# A nanobody against a SnoaL-like domain-containing protein

The surface that the nanobody covers on its target, a SnoaL-like domain-containing protein from Actinomycetes, comprises a helical face carrying acidic side chains, neighbouring strands with several hydrophobic residues, and a short loop. All structures and binding effects described here are computed, not measured.

Target sequence: MTDLNDLAHRYAALWNEPDAETRRAAVAGLFAADAAHYTPTREFHGHAELEERVAGAYEQWVAPGTYVFRAGAGAEGHHHAVRLTWEMVRRDTGEVDSVGFDFLVLDEHGLIRSDHQFVGR

Starting nanobody: EVQLLESGGGEVQPGGSLRLSCAASGFTISSSLTHWYRQAPGKQREWVSTIFISGSTRYAESVKGRFTISRDNAKNTLYLQMSSLRAEDTAVYYCARPVPGHPFADVWGQGTLVTVKP

Here is the predicted structure of the unmutated complex.
Amino acid sequence: MTDLNDLAHRYAALWNEPDAETRRAAVAGLFAADAAHYTPTREFHGHAELEERVAGAYEQWVAPGTYVFRAGAGAEGHHHAVRLTWEMVRRDTGEVDSVGFDFLVLDEHGLIRSDHQFVGR
Amino acid sequence: EVQLLESGGGEVQPGGSLRLSCAASGFTISSSLTHWYRQAPGKQREWVSTIFISGSTRYAESVKGRFTISRDNAKNTLYLQMSSLRAEDTAVYYCARPVPGHPFADVWGQGTLVTVKP
């Protein structure tokens, strides 16, 4: 039923969304209300903090016109856990400057309850 | 080359105040997210505060109401104003920003030591 490729694409698309209202709706459509999002050095709890996290990444990497995020290949899942990858790609050249991975745990409704985001090569 | 240099650390009594500075070079301070982190001896690095490109600010719960992050674009400098200092605030404080092109790796300064006397 739930397509892991669809989840991966919706996840990546969130980080490219310039409109605050659309971004807010996308966060609510992907994350449980009490979701936790972890990076190596920070954590974000609930939709409001997640929205701020996503907006900050958009402002840093995407809004200047330099990068776009896209879904990586090979999303895998079992037992409500999903491993997905994403790429940070230069708009002008198509070069991949960074790759990231997330370990997600979904709730019974298919929403992300926890998201551990890892630095890739 | 992107570089960050912290200063302003020192010894202070409980309840005291300090202002830390982070001089940025190789980029315009307002063009990047910038953060303060701290690390007490034997502990993992702990996020303290972020100022976003928009100017919005966020704080760790442990420092909210006591610390203020700000920047001076004319001086290309990030600040952390600390007040109501406690013994648990003792740490080396670092400023940081994302490595260009690498969203989860940071460029760090050398750090500045803040010691709050018991």
């Amino acid at each position: 039923m739930t397509d892991l490729n669809d989840l991966a694409h919706r996840y990546a698309a969130l980080w490219n969304e310039p409109d605050a209202e659309t971004r807010r709706a996308a966060v609510a459509g992907l994350f449980a209300a009490d979701a936790a999002h972890y990076t190596p050095t920070r954590e974000f709890h609930g939709h409001a903090e997640l929205e701020e996290r996503v907006a900050g990444a958009y402002e840093q990497w995407v809004a200047p016109g330099t990068y776009v995020f896209r879904a990586g290949a090979g999303a895998e899942g079992h037992h409500h856990a999903v491993r997905l990858t994403w790429e940070m790609v230069r708009r002008d050249t198509g070069e991949v400057d960074s790759v990231g991975f997330d370990f997600l745990v979904l709730d019974e409704h298919g929403l992300i309850r926890s998201d551990h985001q890892f630095v890739g090569r | 080359e992107v570089q960050l240099l912290e200063s302003g650390g020192g010894e202070v009594q409980p309840g005291g105040s300090l202002r830390l500075s982070c001089a940025a070079s190789g980029f315009t301070i307002s063009s990047s997210l910038t953060h303060w982190y701290r690390q007490a001896p034997g502990k993992q690095r702990e996020w303290v505060s972020t100022i976003f490109i928009s100017g919005s600010t966020r704080y760790a719960e442990s420092v909210k109401g006591r610390f203020t992050i700000s920047r001076d674009n004319a001086k290309n400098t990030l600040y952390l104003q600390m007040s109501s200092l406690r013994a648990e605030d003792t740490a080396v404080y670092y400023c940081a920003r994302p490595v260009p092109g690498h969203p989860f790796a940071d460029v760090w300064g050398q750090g500045t030591l803040v010691t709050v006397k018991p």

Numbering is sequential along each chain and follows no antibody scheme. Initially, binder Ser32 and Leu33 in CDR1 hydrogen-bond to target Gln60, while Phe52, Ile53 and Arg58 in CDR2 lie along the same helical face. CDR3 reaches the strands through Gly101, Pro103 and Phe104, and framework residues Tyr37 and Trp47 meet target Thr41 and Arg42. Each trial mutates the baseline, meaning the best binder design so far.

## CDR2 and its neighbouring loops

In trial 1, introducing p.Thr50Gln/p.Phe52Lys/p.Thr57Gln/p.His102Leu is predicted to weaken binding greatly. In the baseline, binder Thr50 hydrogen-bonds to target Arg42, and Phe52 rests against target Glu52 and Gly56. Lysine may cover the flat surface at that glycine less well than a ring, but the variant has no reliable placement and no single mutation can be blamed.

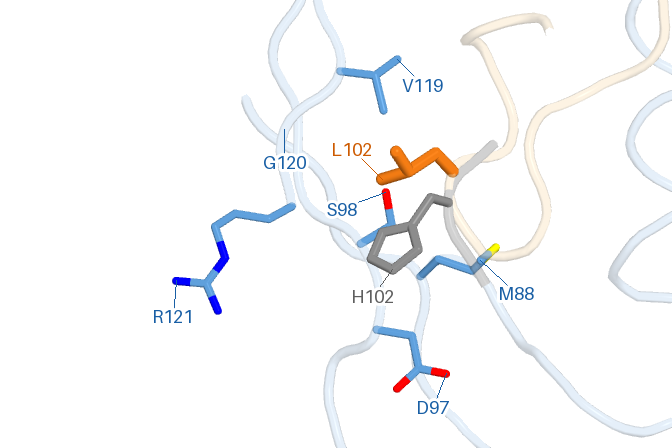
The p.His102Leu mutation, with the old side chain in gray, the new in orange, and target residues including Met88, Asp97 and Ser98 in blue. The close-ups each come from a single predicted structure, whose polar contacts are dashed; some don't hold up in repeat predictions, and the text doesn't count them.

Relative to the baseline, p.Ser32Asp/p.Ile53Thr/p.Ser56Thr/p.Arg58Tyr makes a much poorer predicted binder in trial 2. The mutations remove the salt bridges from binder Arg58 to target Glu49 and Glu52, and shorten Ile53, which lies against target Glu59 and Gln60. The new contacts are uncertain, although a more negative binder plausibly suits this acidic face less well.

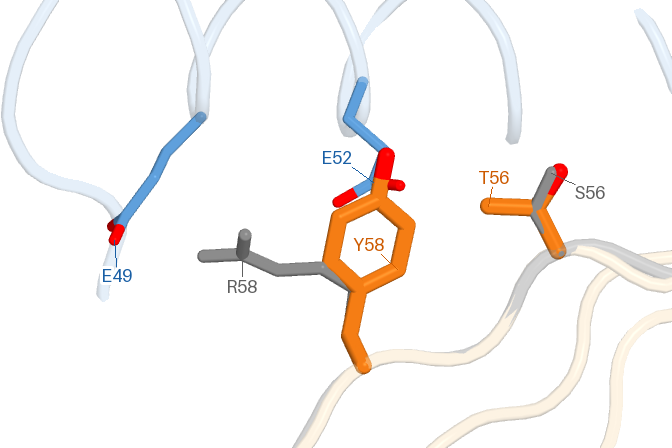
The p.Ser56Thr/p.Arg58Tyr mutations, overlaid on the baseline pose beside target Glu49 and Glu52.

Trial 3 takes p.Arg58Tyr alone, and the variant is predicted to bind worse. Neutral tyrosine cannot reproduce the salt bridges to target Glu49 and Glu52. That loss is a reasonable explanation, though no dependable model shows where the ring goes.

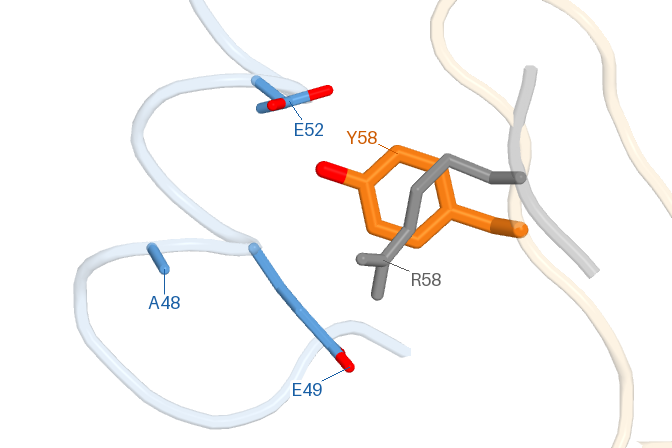
The p.Arg58Tyr mutation with target Ala48, Glu49 and Glu52.

If p.Ser32Tyr/p.His35Gly/p.Ile53His/p.Gly101Tyr is introduced, as in trial 4, binding is expected to weaken sharply. Binder Ser32 loses the hydroxyl that bonds to target Gln60, and Gly101, whose backbone bonds to target Ser98, acquires a bulky ring. Crowding of CDR3 is possible, but the complex is poorly defined and the effects cannot be separated.

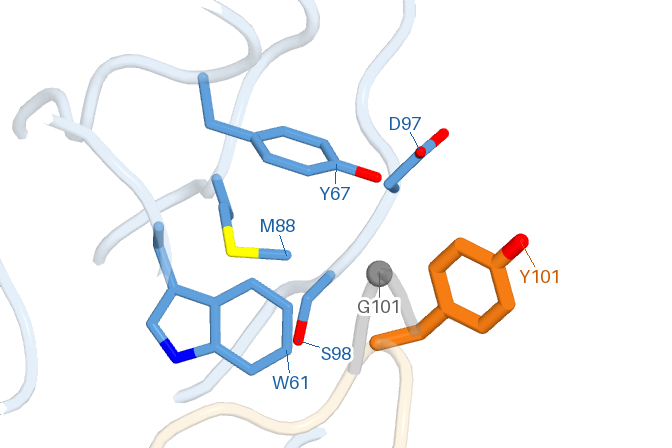
The p.Gly101Tyr mutation among target Trp61, Tyr67, Met88, Asp97 and Ser98.

## CDR3 and the edges of the interface

In trial 5, p.Asp106Gln makes the nanobody a better predicted binder than the baseline. Neither side chain keeps a steady contact with the target, so direct contacts do not explain the gain. Removing a negative charge may help against an acidic partner. The mutation is carried forward.

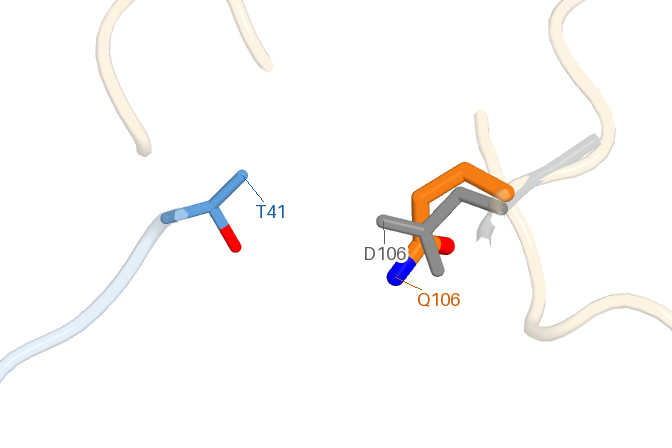
The p.Asp106Gln mutation with target Thr41.

For the p.Leu33Ile/p.Ile53Phe/p.Pro100Leu/p.Phe104Arg variant of trial 6, the prediction is much weaker binding. In the new baseline, binder Phe104 sits against target Thr39, Pro40, Trp86, Gln117, Phe118 and Val119. Burying arginine's charge in this largely nonpolar patch could be costly, although the variant cannot be placed with confidence and the other mutations may contribute.

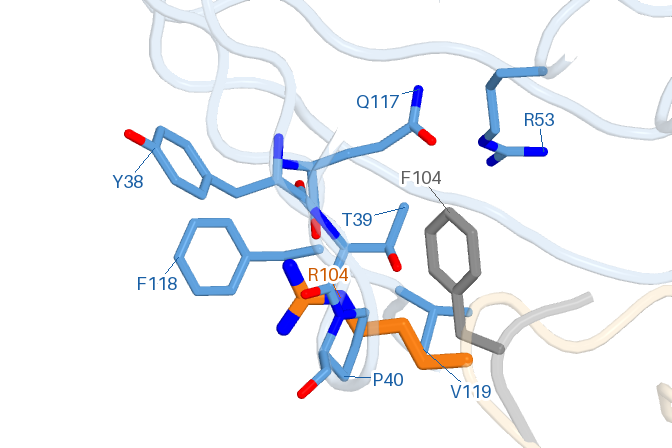
The p.Phe104Arg mutation, overlaid on the baseline pose near target Thr39, Pro40, Gln117, Phe118 and Val119.

When p.Arg58Tyr is introduced on the Gln106 background in trial 7, predicted binding again weakens. Here binder Arg58 touches target Glu52 and forms a salt bridge with it. The variant's geometry is unresolved, but the result again suggests that the charge pair is useful in this setting.

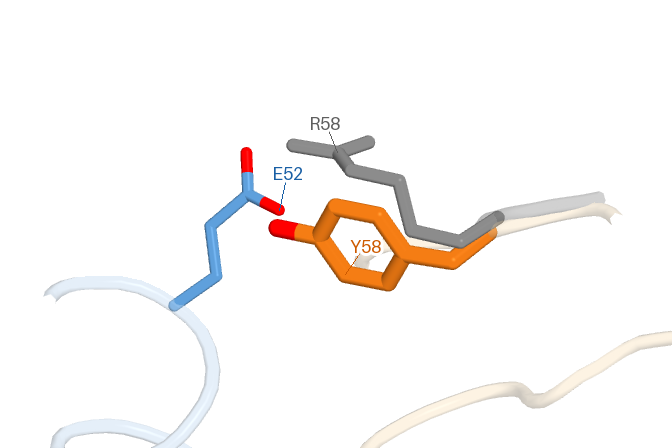
The p.Arg58Tyr mutation beside target Glu52.

Compared with the baseline, p.Leu33Asp/p.Arg58Asn/p.Gly101Asn/p.Phe104Trp gives a far poorer modelled binder in trial 8. A carboxylate replaces the leucine lying against target Gln60, the salt bridge to target Glu52 is removed, and two CDR3 residues facing the strands grow larger. With no trustworthy structure, any of these changes could be responsible.

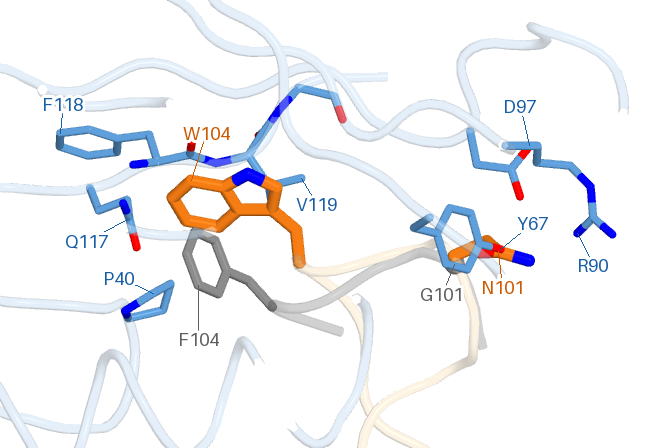
The p.Gly101Asn/p.Phe104Trp mutations, overlaid on the baseline pose near target Pro40, Tyr67, Asp97 and Val119.

## CDR1 and the helical face

Trial 9 concerns p.Ser32Phe, a variant computed to bind much worse. Phenylalanine cannot make serine's side-chain hydrogen bond to target Gln60, and no settled pose emerges to show a replacement contact. The ring seems poorly accommodated in this baseline, whether through its bulk or its lack of a polar group.

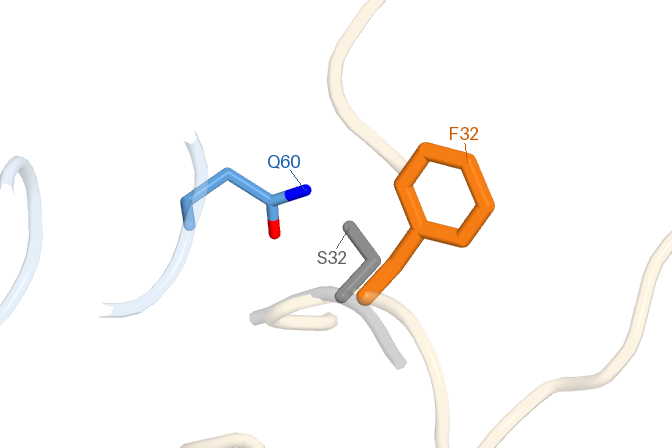
The p.Ser32Phe mutation beside target Gln60.

If the binder receives p.Leu33Ile/p.Arg58Tyr, as in trial 10, binding is predicted to fall steeply. Binder Leu33 holds target Gln60 through both packing and a backbone hydrogen bond. The loss exceeds that from p.Arg58Tyr alone, so isoleucine's branching near the backbone may be awkward here, although the model is too uncertain to show it.

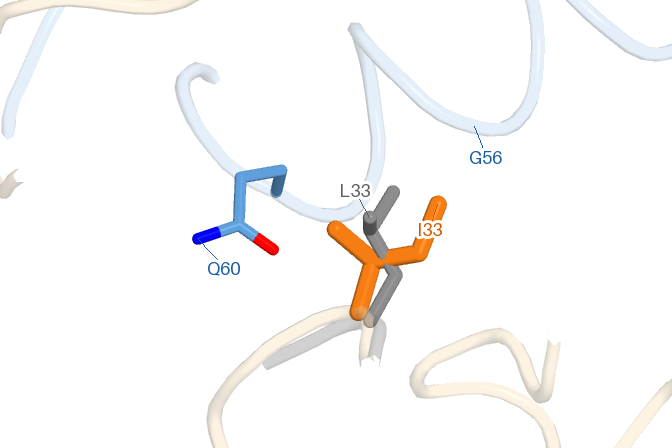
The p.Leu33Ile mutation with target Gly56 and Gln60.

Against the baseline, p.Leu33Thr/p.Gly101Trp yields a much poorer predicted binder in trial 11. Both original residues make backbone hydrogen bonds, to target Gln60 and Ser98 respectively. Threonine offers less nonpolar surface and tryptophan may crowd the strands, but neither explanation can be checked without a credible pose.

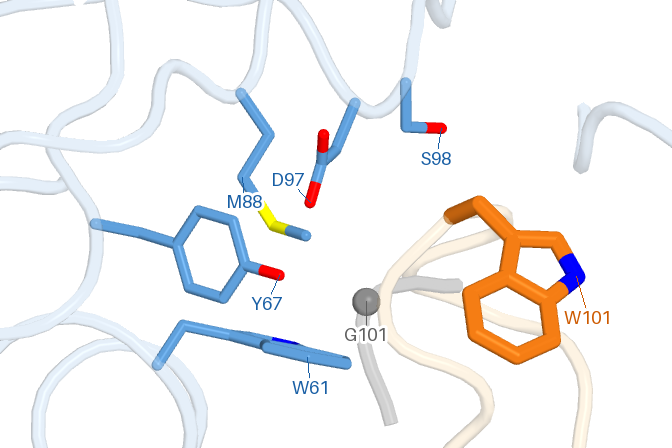
The p.Gly101Trp mutation among target Trp61, Tyr67, Met88, Asp97 and Ser98.

For the p.Ser32Tyr/p.Leu33Ile/p.Arg58Tyr/p.Ala105Gly variant of trial 12, the prediction is much stronger binding. Binder Tyr32 only grazes target Gln60, while Ile33 retains the packing and backbone bond there and also reaches target Gly56. Binder Tyr58 rests on target Glu52 without a salt bridge, and Gly105, like the alanine before it, makes no lasting contact.

Elsewhere, binder Phe52 gains packing against target Ala55 and Glu59, and the backbone of binder Ile53 bonds to that glutamate. Binder His102 loses a hydrogen bond to target Ser98, and Pro103 loses contact with target Trp61. A closer fit along the helix may outweigh these losses. The mutations at 32, 33 and 58 all appear in earlier, poorer variants, which suggests that they depend on context. No mutation can be credited alone, and all four are carried forward.

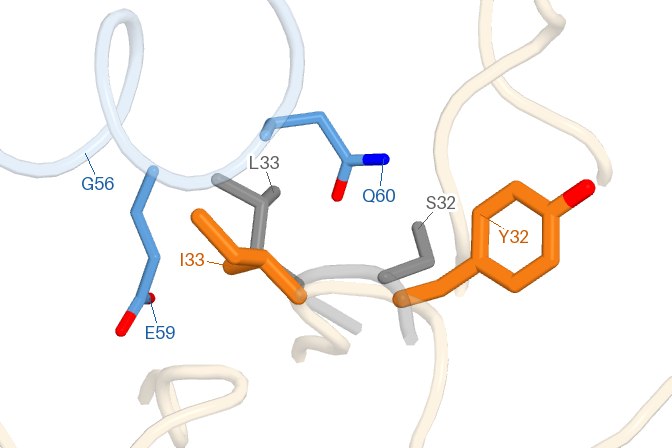
The p.Ser32Tyr/p.Leu33Ile mutations with target Gly56, Glu59 and Gln60.

Introducing p.Tyr32Ser/p.Gly101Asn in trial 13 is expected to weaken binding greatly. Binder Ser32 recovers its bond to target Gln60, and Pro103 again meets target Trp61, but the newly gained contacts of binder Phe52 and Ile53 disappear. The baseline's Gly101 backbone bonds to target Tyr67 and Ser98, whereas Asn101 keeps only the latter. The restored contacts apparently fail to offset those lost.

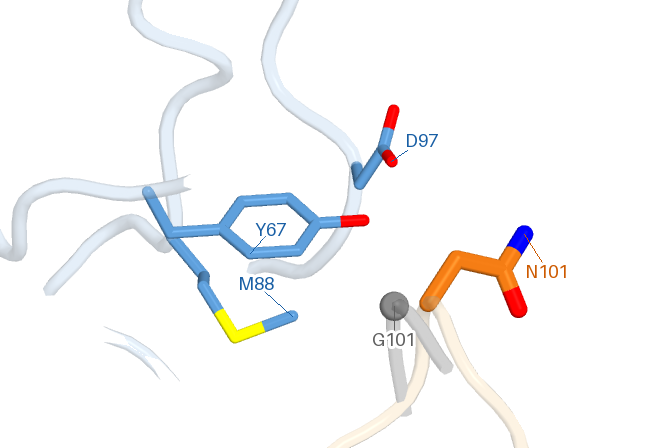
The p.Gly101Asn mutation with target Tyr67, Met88 and Asp97.

## The strands and the adjoining helix

Relative to the baseline, p.Phe104Leu makes a far poorer predicted binder in trial 14. The phenyl ring spans the target patch formed by Thr39, Pro40, Trp86 and Gln117 to Val119. Smaller leucine may anchor this design insufficiently, though its contacts cannot be assigned reliably.

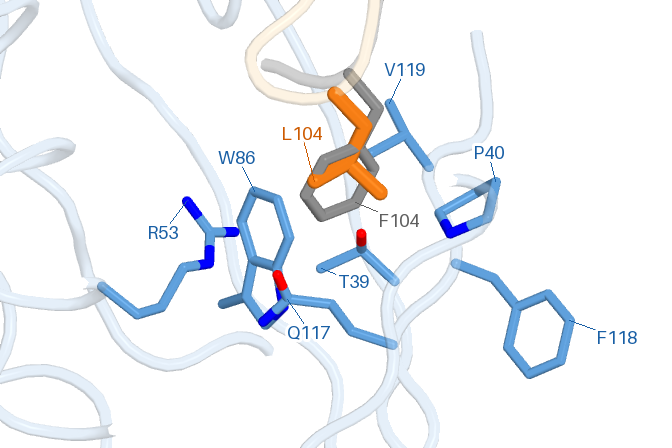
The p.Phe104Leu mutation among target Thr39, Pro40, Trp86, Gln117, Phe118 and Val119.

The p.Ile53Arg/p.Gly101Tyr variant of trial 15 is computed to bind much worse. Binder Ile53 lies against target Glu59 and Gln60, and Gly101 bonds to target Tyr67 and Ser98. Arginine could in principle pair with the glutamate, but no convincing complex supports this. Lost packing and a crowded CDR3 are both plausible causes.

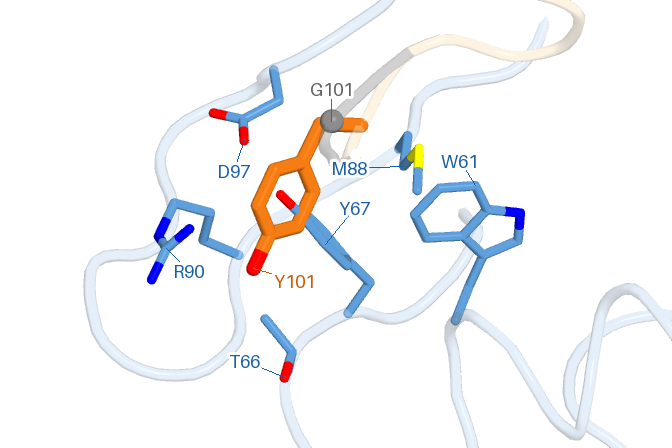
The p.Gly101Tyr mutation, overlaid on the baseline pose near target Trp61, Tyr67, Met88 and Asp97.

If p.Thr50Trp/p.Phe104Leu is introduced, as in trial 16, binding is predicted to improve. Whereas binder Thr50 only brushes target Arg42, Trp50 packs against target Phe44 and Glu52 and hydrogen-bonds to the latter, as suits a broad ring bearing an NH donor. Binder Leu104 keeps the phenylalanine's partners except target Trp86, and binder His102 gains contact with target Val119. Since only Trp50 distinguishes this variant from that of trial 14, it appears to more than compensate for the leucine. Both mutations are retained.

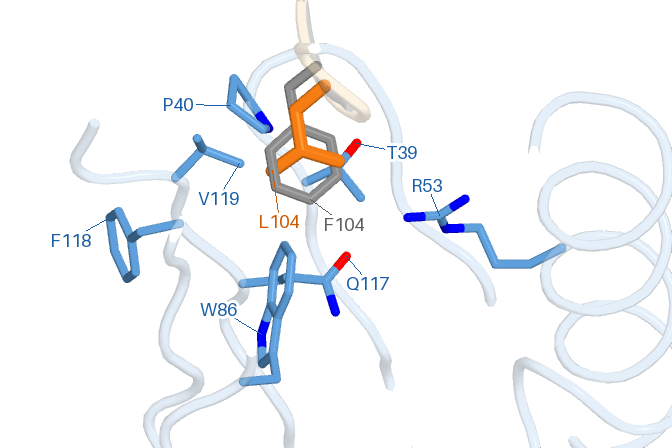
The p.Phe104Leu mutation with target residues including Thr39, Pro40, Trp86 and Val119.

## The interface as a whole

The best design is that of trial 16, which carries p.Ser32Tyr/p.Leu33Ile/p.Thr50Trp/p.Arg58Tyr/p.Phe104Leu/p.Ala105Gly/p.Asp106Gln. Its interface is modelled with confidence, and it is predicted to bind far better than the starting nanobody.

Final sequence: EVQLLESGGGEVQPGGSLRLSCAASGFTISSYITHWYRQAPGKQREWVSWIFISGSTYYAESVKGRFTISRDNAKNTLYLQMSSLRAEDTAVYYCARPVPGHPLGQVWGQGTLVTVKP

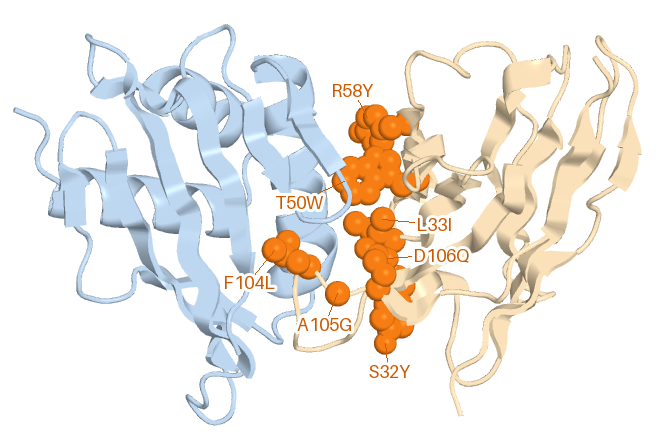
The final complex, with the target in pale blue, the binder in pale orange, and side chains that differ from the start as orange spheres.

Along the target's helical face, the predictions favor hydrophobic and aromatic packing supported by hydrogen bonds. Binder Ile33, Phe52 and Ile53 cover target Ala55, Gly56, Glu59 and Gln60, binder Ser54 bonds to target Glu59, and binder Trp50 and Tyr58 meet target Glu52. The framework aromatics Tyr37 and Trp47 hold target Thr41 and Arg42. Toward the strands, the favored CDR3 has glycine at 101, proline at 103 and a hydrophobic residue at 104, with neutral glutamine preferred to aspartate at 106.

The predictions argue against enlarging binder Gly101 or replacing Ile53, although these changes are tested only alongside others. They also disfavor Phe32, Tyr58 or Leu104 introduced alone. Tyr32, Ile33, Tyr58 and Gly105 are best kept as a set, and Leu104 is supported only in the company of Trp50.